# Nanobody replacements against a Sphingobacterium ferredoxin subunit

The target was the nitrite reductase (NADH) small subunit/3-phenylpropionate/trans-cinnamate dioxygenase ferredoxin subunit from Sphingobacterium.

Target sequence: MEWHKVPVKIDESRNYVKALHVAGKKLCLISENGVISVTSSRCPHAGADLTKGWCEGGKLICPFHRHRFNIETGAGDEQQHNYIRVYPLKKENGDYYIGIDKSLWNKIFG

Starting nanobody (VHH), numbered sequentially along the chain: QVQLVESGGGSVQPGESLRLSCQASGRFSSIIFMAWYRQAPGKQRELVARIFDDGIIEYGDSAWGRFTISRDNTRNTVYLQMTSLNVEDTAVYYCNGVLTEIYDEETNYQYWGRGTQVTVSS

In silico complex, binder last:
Amino acid sequence: MEWHKVPVKIDESRNYVKALHVAGKKLCLISENGVISVTSSRCPHAGADLTKGWCEGGKLICPFHRHRFNIETGAGDEQQHNYIRVYPLKKENGDYYIGIDKSLWNKIFG
Amino acid sequence: QVQLVESGGGSVQPGESLRLSCQASGRFSSIIFMAWYRQAPGKQRELVARIFDDGIIEYGDSAWGRFTISRDNTRNTVYLQMTSLNVEDTAVYYCNGVLTEIYDEETNYQYWGRGTQVTVSS
């Protein structure tokens, strides 16, 4: 587990979904009702860009096919049979850090 | 700052119609969607209707067949035309939207209006 500083100030007071670029990855940053989550940015159904979506009731909503993913677990709704990755977060001294595992994939491709 | 302002609420009798309006104002670059939600006393807030920037419309279960959402792009305004109203439609109706601000086009911010009361009583 490598911890990477989130390179932007996170506003916990507003609800939003945005792109987050960190450690050479494009990720999805979500703020909903004071809860901050970071997920993978591609919808597993058809590869849609989740950073163009929105959050509702603790679910990240894909903009094109409206697949729904729990922002704490990454689990898709039951009939979707899919999930997205949720990245570990920690806050230290007012800064956020994202936990990224070194995988064989990352070591080989990038 | 972006604001959503509702108008058109009021008291009506069962079977009557009412038109709600919501105007988006402030410095924004794009609208992802605008929507109407409602909340009756003691109930959870529920979707009534949503209109996306490409014109796709989504209706909630309670509104289907009786309510119509529409948009005036030149005034950044959405409307909710409600017909055949009954007492169960009594609620506060909230405008909701997801928009990007002019200086932060990579962020989809969510906004809520303050709500407008609709009361249906005989």

However plausible they look, all structures and binding effects described here were computed, not measured.

## Step 1: Q110S

With Q110S in CDR3, the nanobody was expected to be a stronger binder, and this design became the parent sequence. Serine kept the backbone hydrogen bond to target N15 but gave up glutamine's bond to the backbone of target C55, which was apparently dispensable. Elsewhere, binder E58 gained a salt bridge with target R66, a possible indirect source of the improvement.

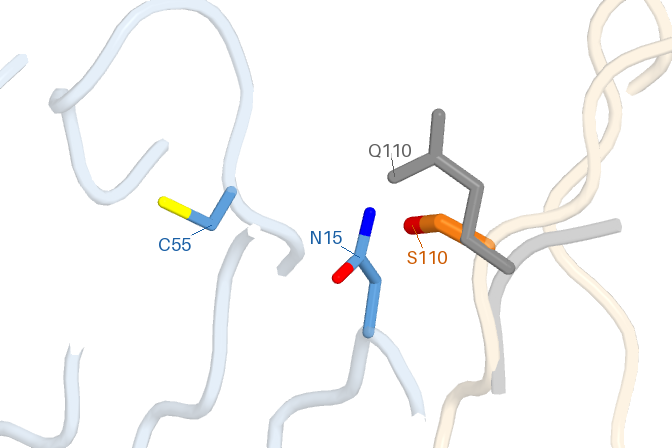
Q110S, with the old side chain in gray, the new one in orange, and target N15 and C55 in blue. In every panel, a dashed line is a polar contact in that particular model; the text counts only contacts that most of the models share.

## Step 2: L99F and E101D

Together, the CDR3 replacements L99F and E101D left predicted binding about the same, so the parent sequence stood. Neither leucine nor phenylalanine at binder position 99 held a lasting contact, and the shorter aspartate lost the salt bridge from E101 to target R14. New contacts may have compensated: binder I32 rested against target W54, binder D104 paired with target K18, and binder E106 made a backbone hydrogen bond with target A19.

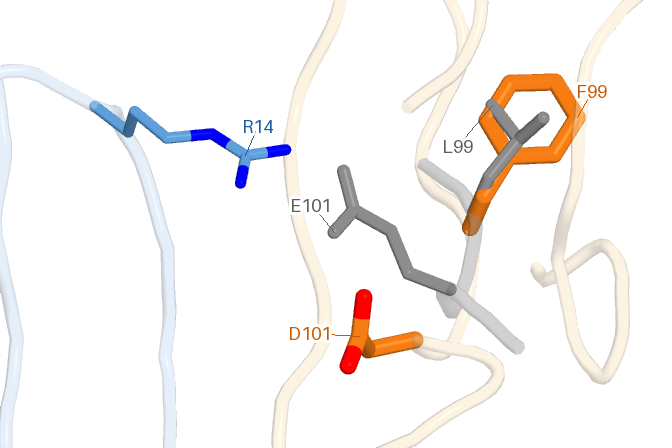
L99F and E101D, shown with target R14.

## Step 3: N108D

N108D in CDR3 was expected to give a far weaker binder and was discarded. Asparagine had paired backbone to backbone with target V17 and hydrogen-bonded to the main chain of target K52 and G53. With aspartate, the nanobody could not be placed reliably on the target. An amide can donate hydrogen bonds to backbone carbonyls, whereas a carboxylate repels them, which may explain why such a similar shape fared so badly.

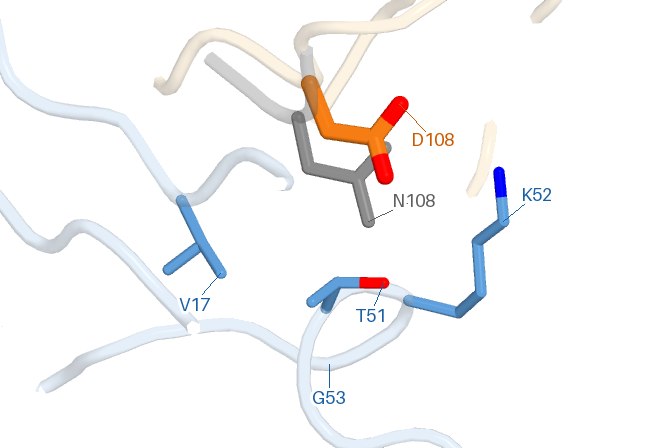
N108D beside target V17, T51, K52 and G53.

## Step 4: E106D

The CDR3 variant E106D was expected to bind about as well as the parent sequence and was not kept. Glutamate had only grazed target V17, K18, A19 and K52, and aspartate grazed just V17 and K18. Binder Y37 and R50 lost their hydrogen bond and salt bridge, respectively, to target E56, at no evident net cost.

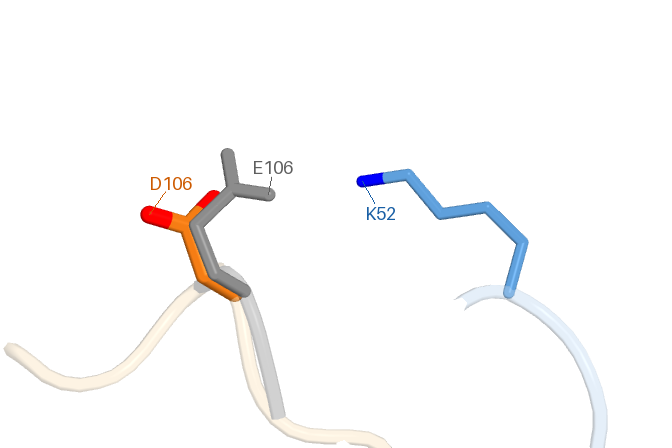
E106D, shown with target K52.

## Step 5: L99F

On its own, L99F produced what was expected to be a stronger binder, and it entered the parent sequence. The contacts did not explain this: neither side chain engaged the target steadily, and the bonds from binder Y37 and R50 to target E56 again disappeared. Since step 2 began from the same parent sequence, E101D had probably cancelled this benefit there, perhaps by losing the salt bridge to target R14.

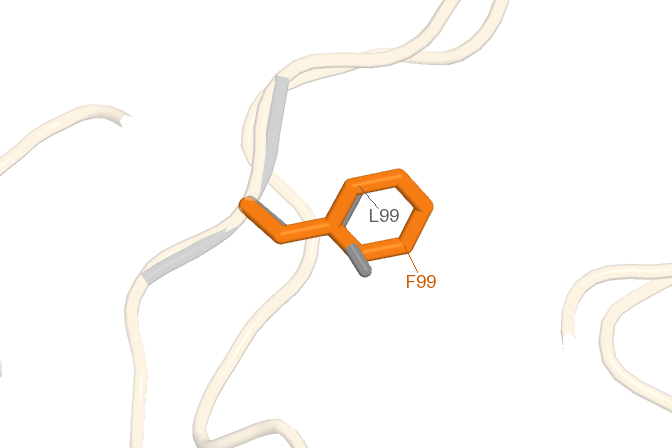
L99F, with no target residue near enough to be drawn.

## Step 6: I56R and N108R

Combining I56R in CDR2 with N108R in CDR3 was expected to make a stronger binder, and both were carried forward. Binder R108 kept the backbone bond to target V17 and lay against target K52, giving up asparagine's bonds to the main chain of that loop. Binder R56 approached target R66, whereas isoleucine had made no stable contact.

Each new arginine thus sat near a positive target residue, so simple charge pairing did not account for the gain. Neither replacement could be credited alone.

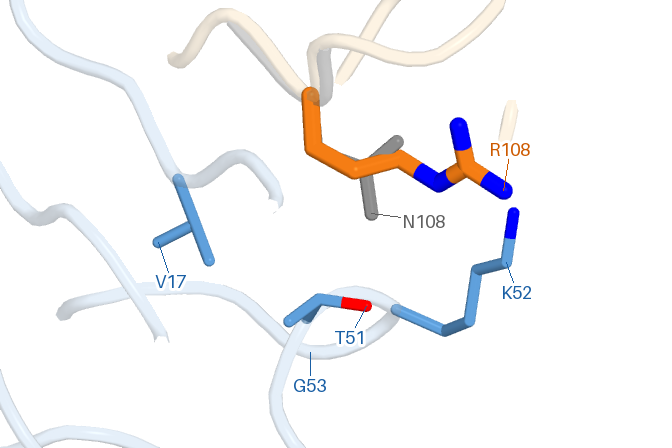
N108R with target V17, T51, K52 and G53.

## Step 7: V98I

No real change in binding was predicted for V98I in CDR3, and valine stayed. Both branched hydrophobic side chains leaned on target W54, while binder S110 gained a packing contact with target N15. The site seemed to have room for an extra carbon without rewarding it.

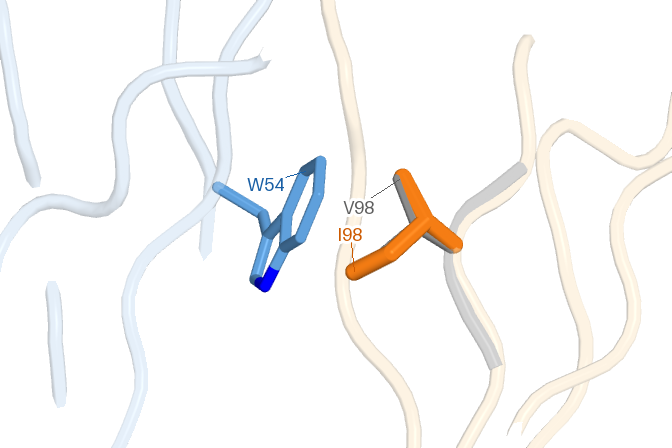
V98I next to target W54.

## Step 8: E58D and Y109R

The design carrying E58D in CDR2 and Y109R in CDR3 was expected to be a much weaker binder and was dropped. Binder D58 preserved the salt bridge to target R66. Binder Y109 had fitted against target R14 and Y16, but arginine kept only the R14 contact, bringing two positive charges together. Target R14 also lost its contacts with binder Q1 and E101, and binder V98 came away from target W54.

The disruption around target R14 made Y109R the likelier cause, although the replacements were not tested separately.

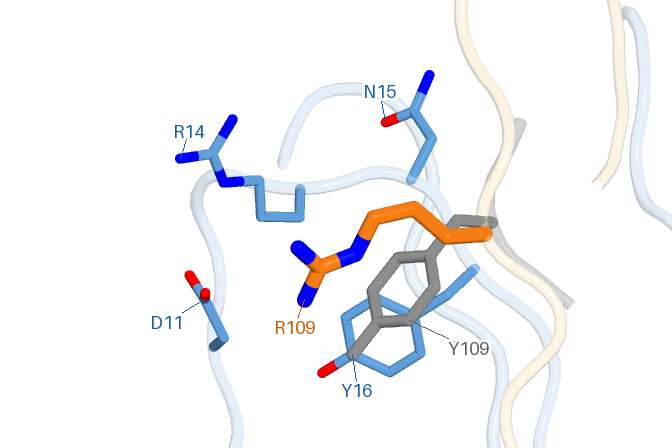
Y109R among target D11, R14, N15 and Y16.

## Step 9: F33L and Y111I

Pairing F33L in CDR1 with Y111I in CDR3 was expected to yield a weaker binder, so neither was adopted. Leucine still met target W54, as phenylalanine had. Isoleucine, which has no hydroxyl, lost tyrosine's hydrogen bond to target R14 and scarcely reached that residue. The missing bond, the smaller surface offered to target W54, or both could have been responsible.

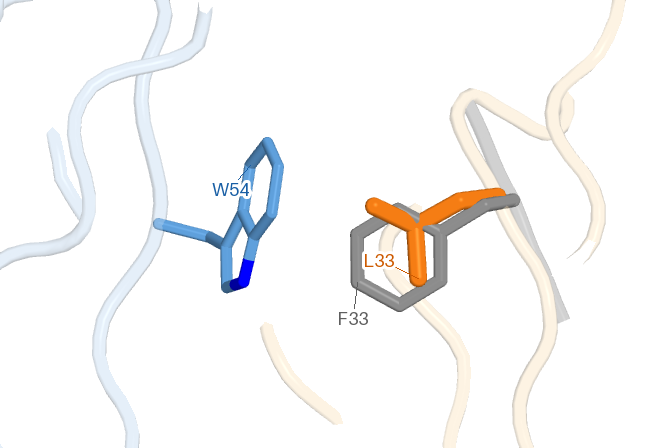
F33L beside target W54.

## Step 10: R108D

R108D was expected to make the nanobody a far weaker binder, and arginine remained. Where arginine had bonded to the backbone of target V17 and rested along target K52, aspartate gave no trustworthy model of the complex. This echoed step 3 and suggested that the site disfavored a carboxylate despite the nearby lysine.

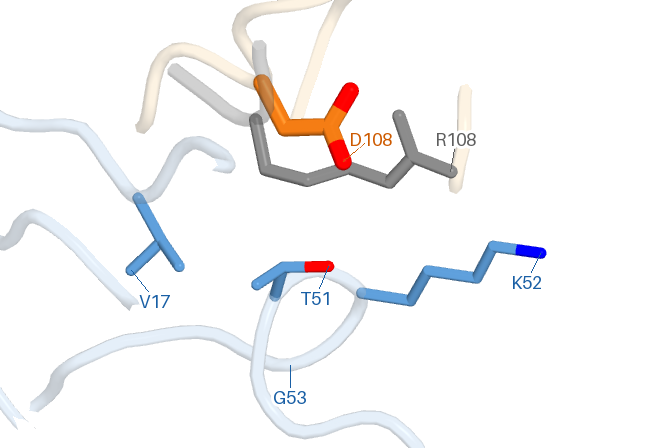
R108D, shown with target V17, T51, K52 and G53.

## Step 11: F33M

With F33M, the design was expected to be neither a stronger nor a weaker binder, and the parent sequence was retained. Methionine took over phenylalanine's contact with target W54, although binder R50 no longer lay against that tryptophan. An aromatic ring therefore appeared unnecessary at binder position 33 when a sizeable hydrophobic side chain stood in for it.

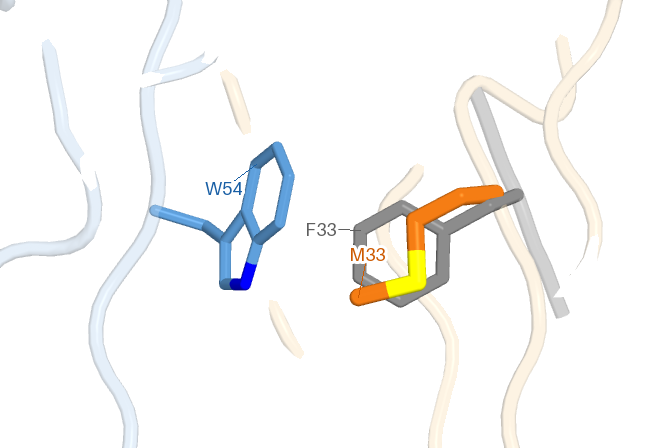
F33M with target W54.

## Step 12: R108Y

The R108Y variant was expected to be a weaker binder and was set aside. Tyrosine preserved both the backbone bond to target V17 and the packing against target K52, and it removed the pairing of like charges. That it still fell behind suggested that arginine supplied something beyond bulk, perhaps a positive charge suited to the loop's backbone carbonyls.

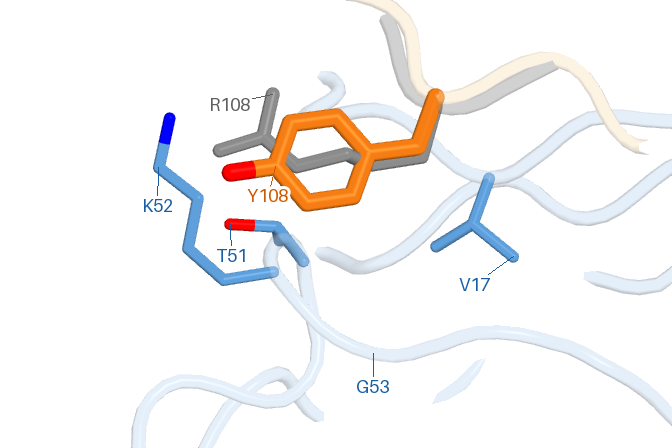
R108Y near target V17, T51, K52 and G53.

## Step 13: E106D

Retried in the current parent sequence, E106D again left expected binding essentially unchanged and was not kept. Both acidic side chains merely brushed target V17 and K18, so the shortening probably had little to disturb.

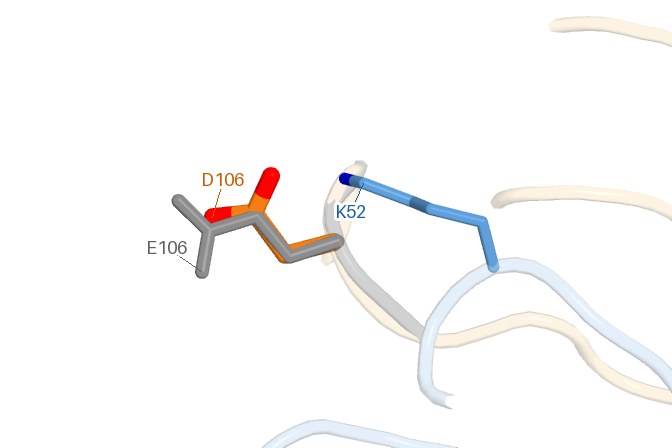
E106D, drawn with target K52.

## Step 14: E106W

E106W was expected to give a binder of similar strength, and glutamate stayed. Even the large, uncharged indole made only the same glancing contacts with target V17 and K18. Along with the aspartate results, this suggested that the side chain at binder position 106 lay at the margin of the interface.

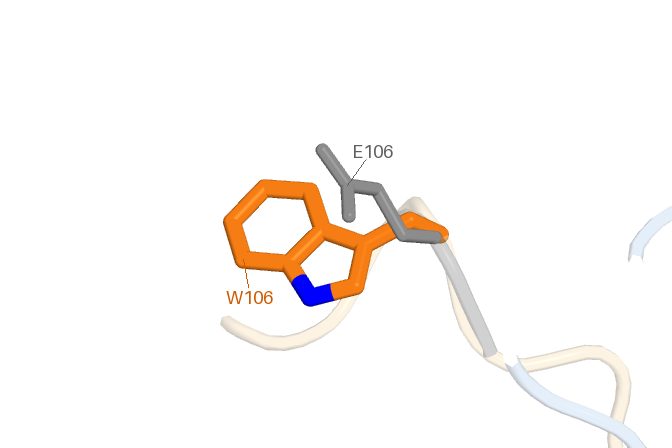
E106W, with no target residue close enough to show.

## Step 15: R108I

After R108I, the nanobody was expected to be a weaker binder, so the parent sequence was left alone. Isoleucine maintained the backbone bond to target V17 and the contact with target K52, while binder R50 lost its contact with target W54. As with tyrosine, uncharged packing seemed an incomplete substitute for arginine.

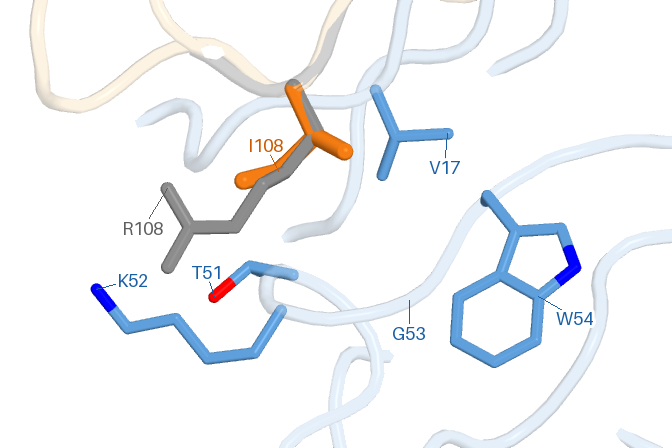
R108I with target V17, T51, K52, G53 and W54.

## Step 16: R108E

R108E was expected to produce a far weaker binder and was rejected. Glutamate kept the backbone bond to target V17, lay against target K52 and even formed a salt bridge with it. Binder R50 came away from target W54, but that had also happened without penalty in step 11.

The contacts alone did not explain so large a drop. Every acidic replacement at binder position 108 fared very poorly, so repulsion from the target loop's carbonyls may have outweighed any attraction to its lysine.

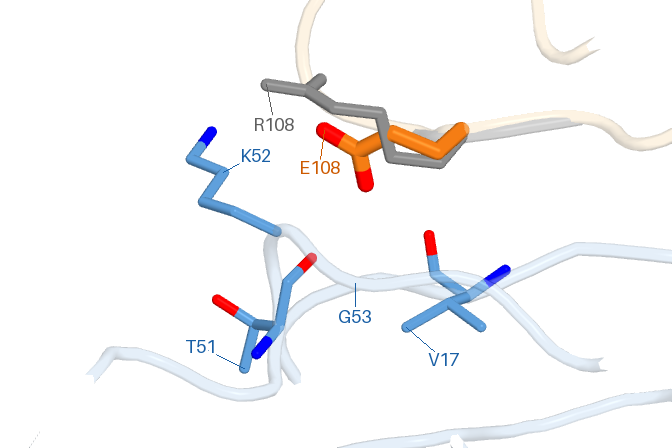
R108E beside target V17, T51, K52 and G53.

## Final design: I56R, L99F, N108R and Q110S

The best design was the parent sequence established in step 6, which was expected to be a far stronger binder than the starting nanobody. Its interface was modelled with confidence.

Final sequence: QVQLVESGGGSVQPGESLRLSCQASGRFSSIIFMAWYRQAPGKQRELVARIFDDGRIEYGDSAWGRFTISRDNTRNTVYLQMTSLNVEDTAVYYCNGVFTEIYDEETRYSYWGRGTQVTVSS

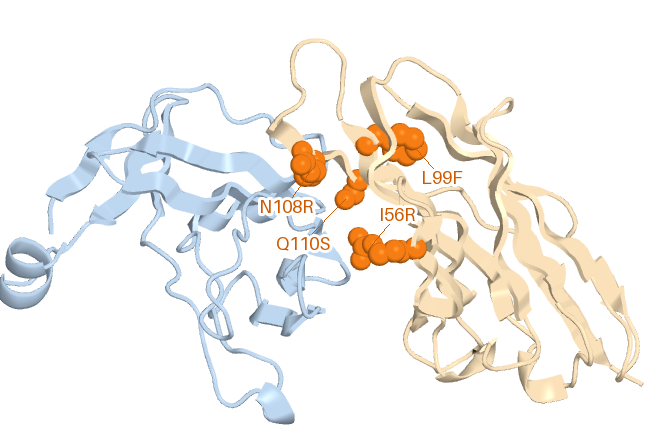
The whole final complex, with the target in pale blue, the binder in pale orange, and the side chains changed by I56R, L99F, N108R and Q110S as orange spheres.

## What this target wanted from a binder

The predictions favored a CDR3 held by backbone hydrogen bonds from binder positions 108 and 110 to target V17 and N15. Serine was preferred to glutamine at 110, and arginine to tyrosine, isoleucine and especially the acids at 108. Nearby, binder T107 lay against target Y16 and K18. Around target R14, the favored binder residues were an aromatic Y109, a hydrogen-bonding Y111 and an E101 long enough to form a salt bridge, though the evidence for each came from paired replacements.

Target W54 was covered by binder F33, R50, F52 and V98, with hydrophobic alternatives tolerated at 33 (methionine) and 98 (isoleucine). Target R66 met the ring of binder F52 and the acid of binder E58. Phenylalanine was favored at binder position 99 without steady contact, binder R56 was never assessed alone, and binder position 106 was indifferent to the replacements tried.

The predictions argued against disturbing the contacts around target R14 and, most consistently, against a negative charge at binder position 108, however inviting a salt bridge to target K52 looked.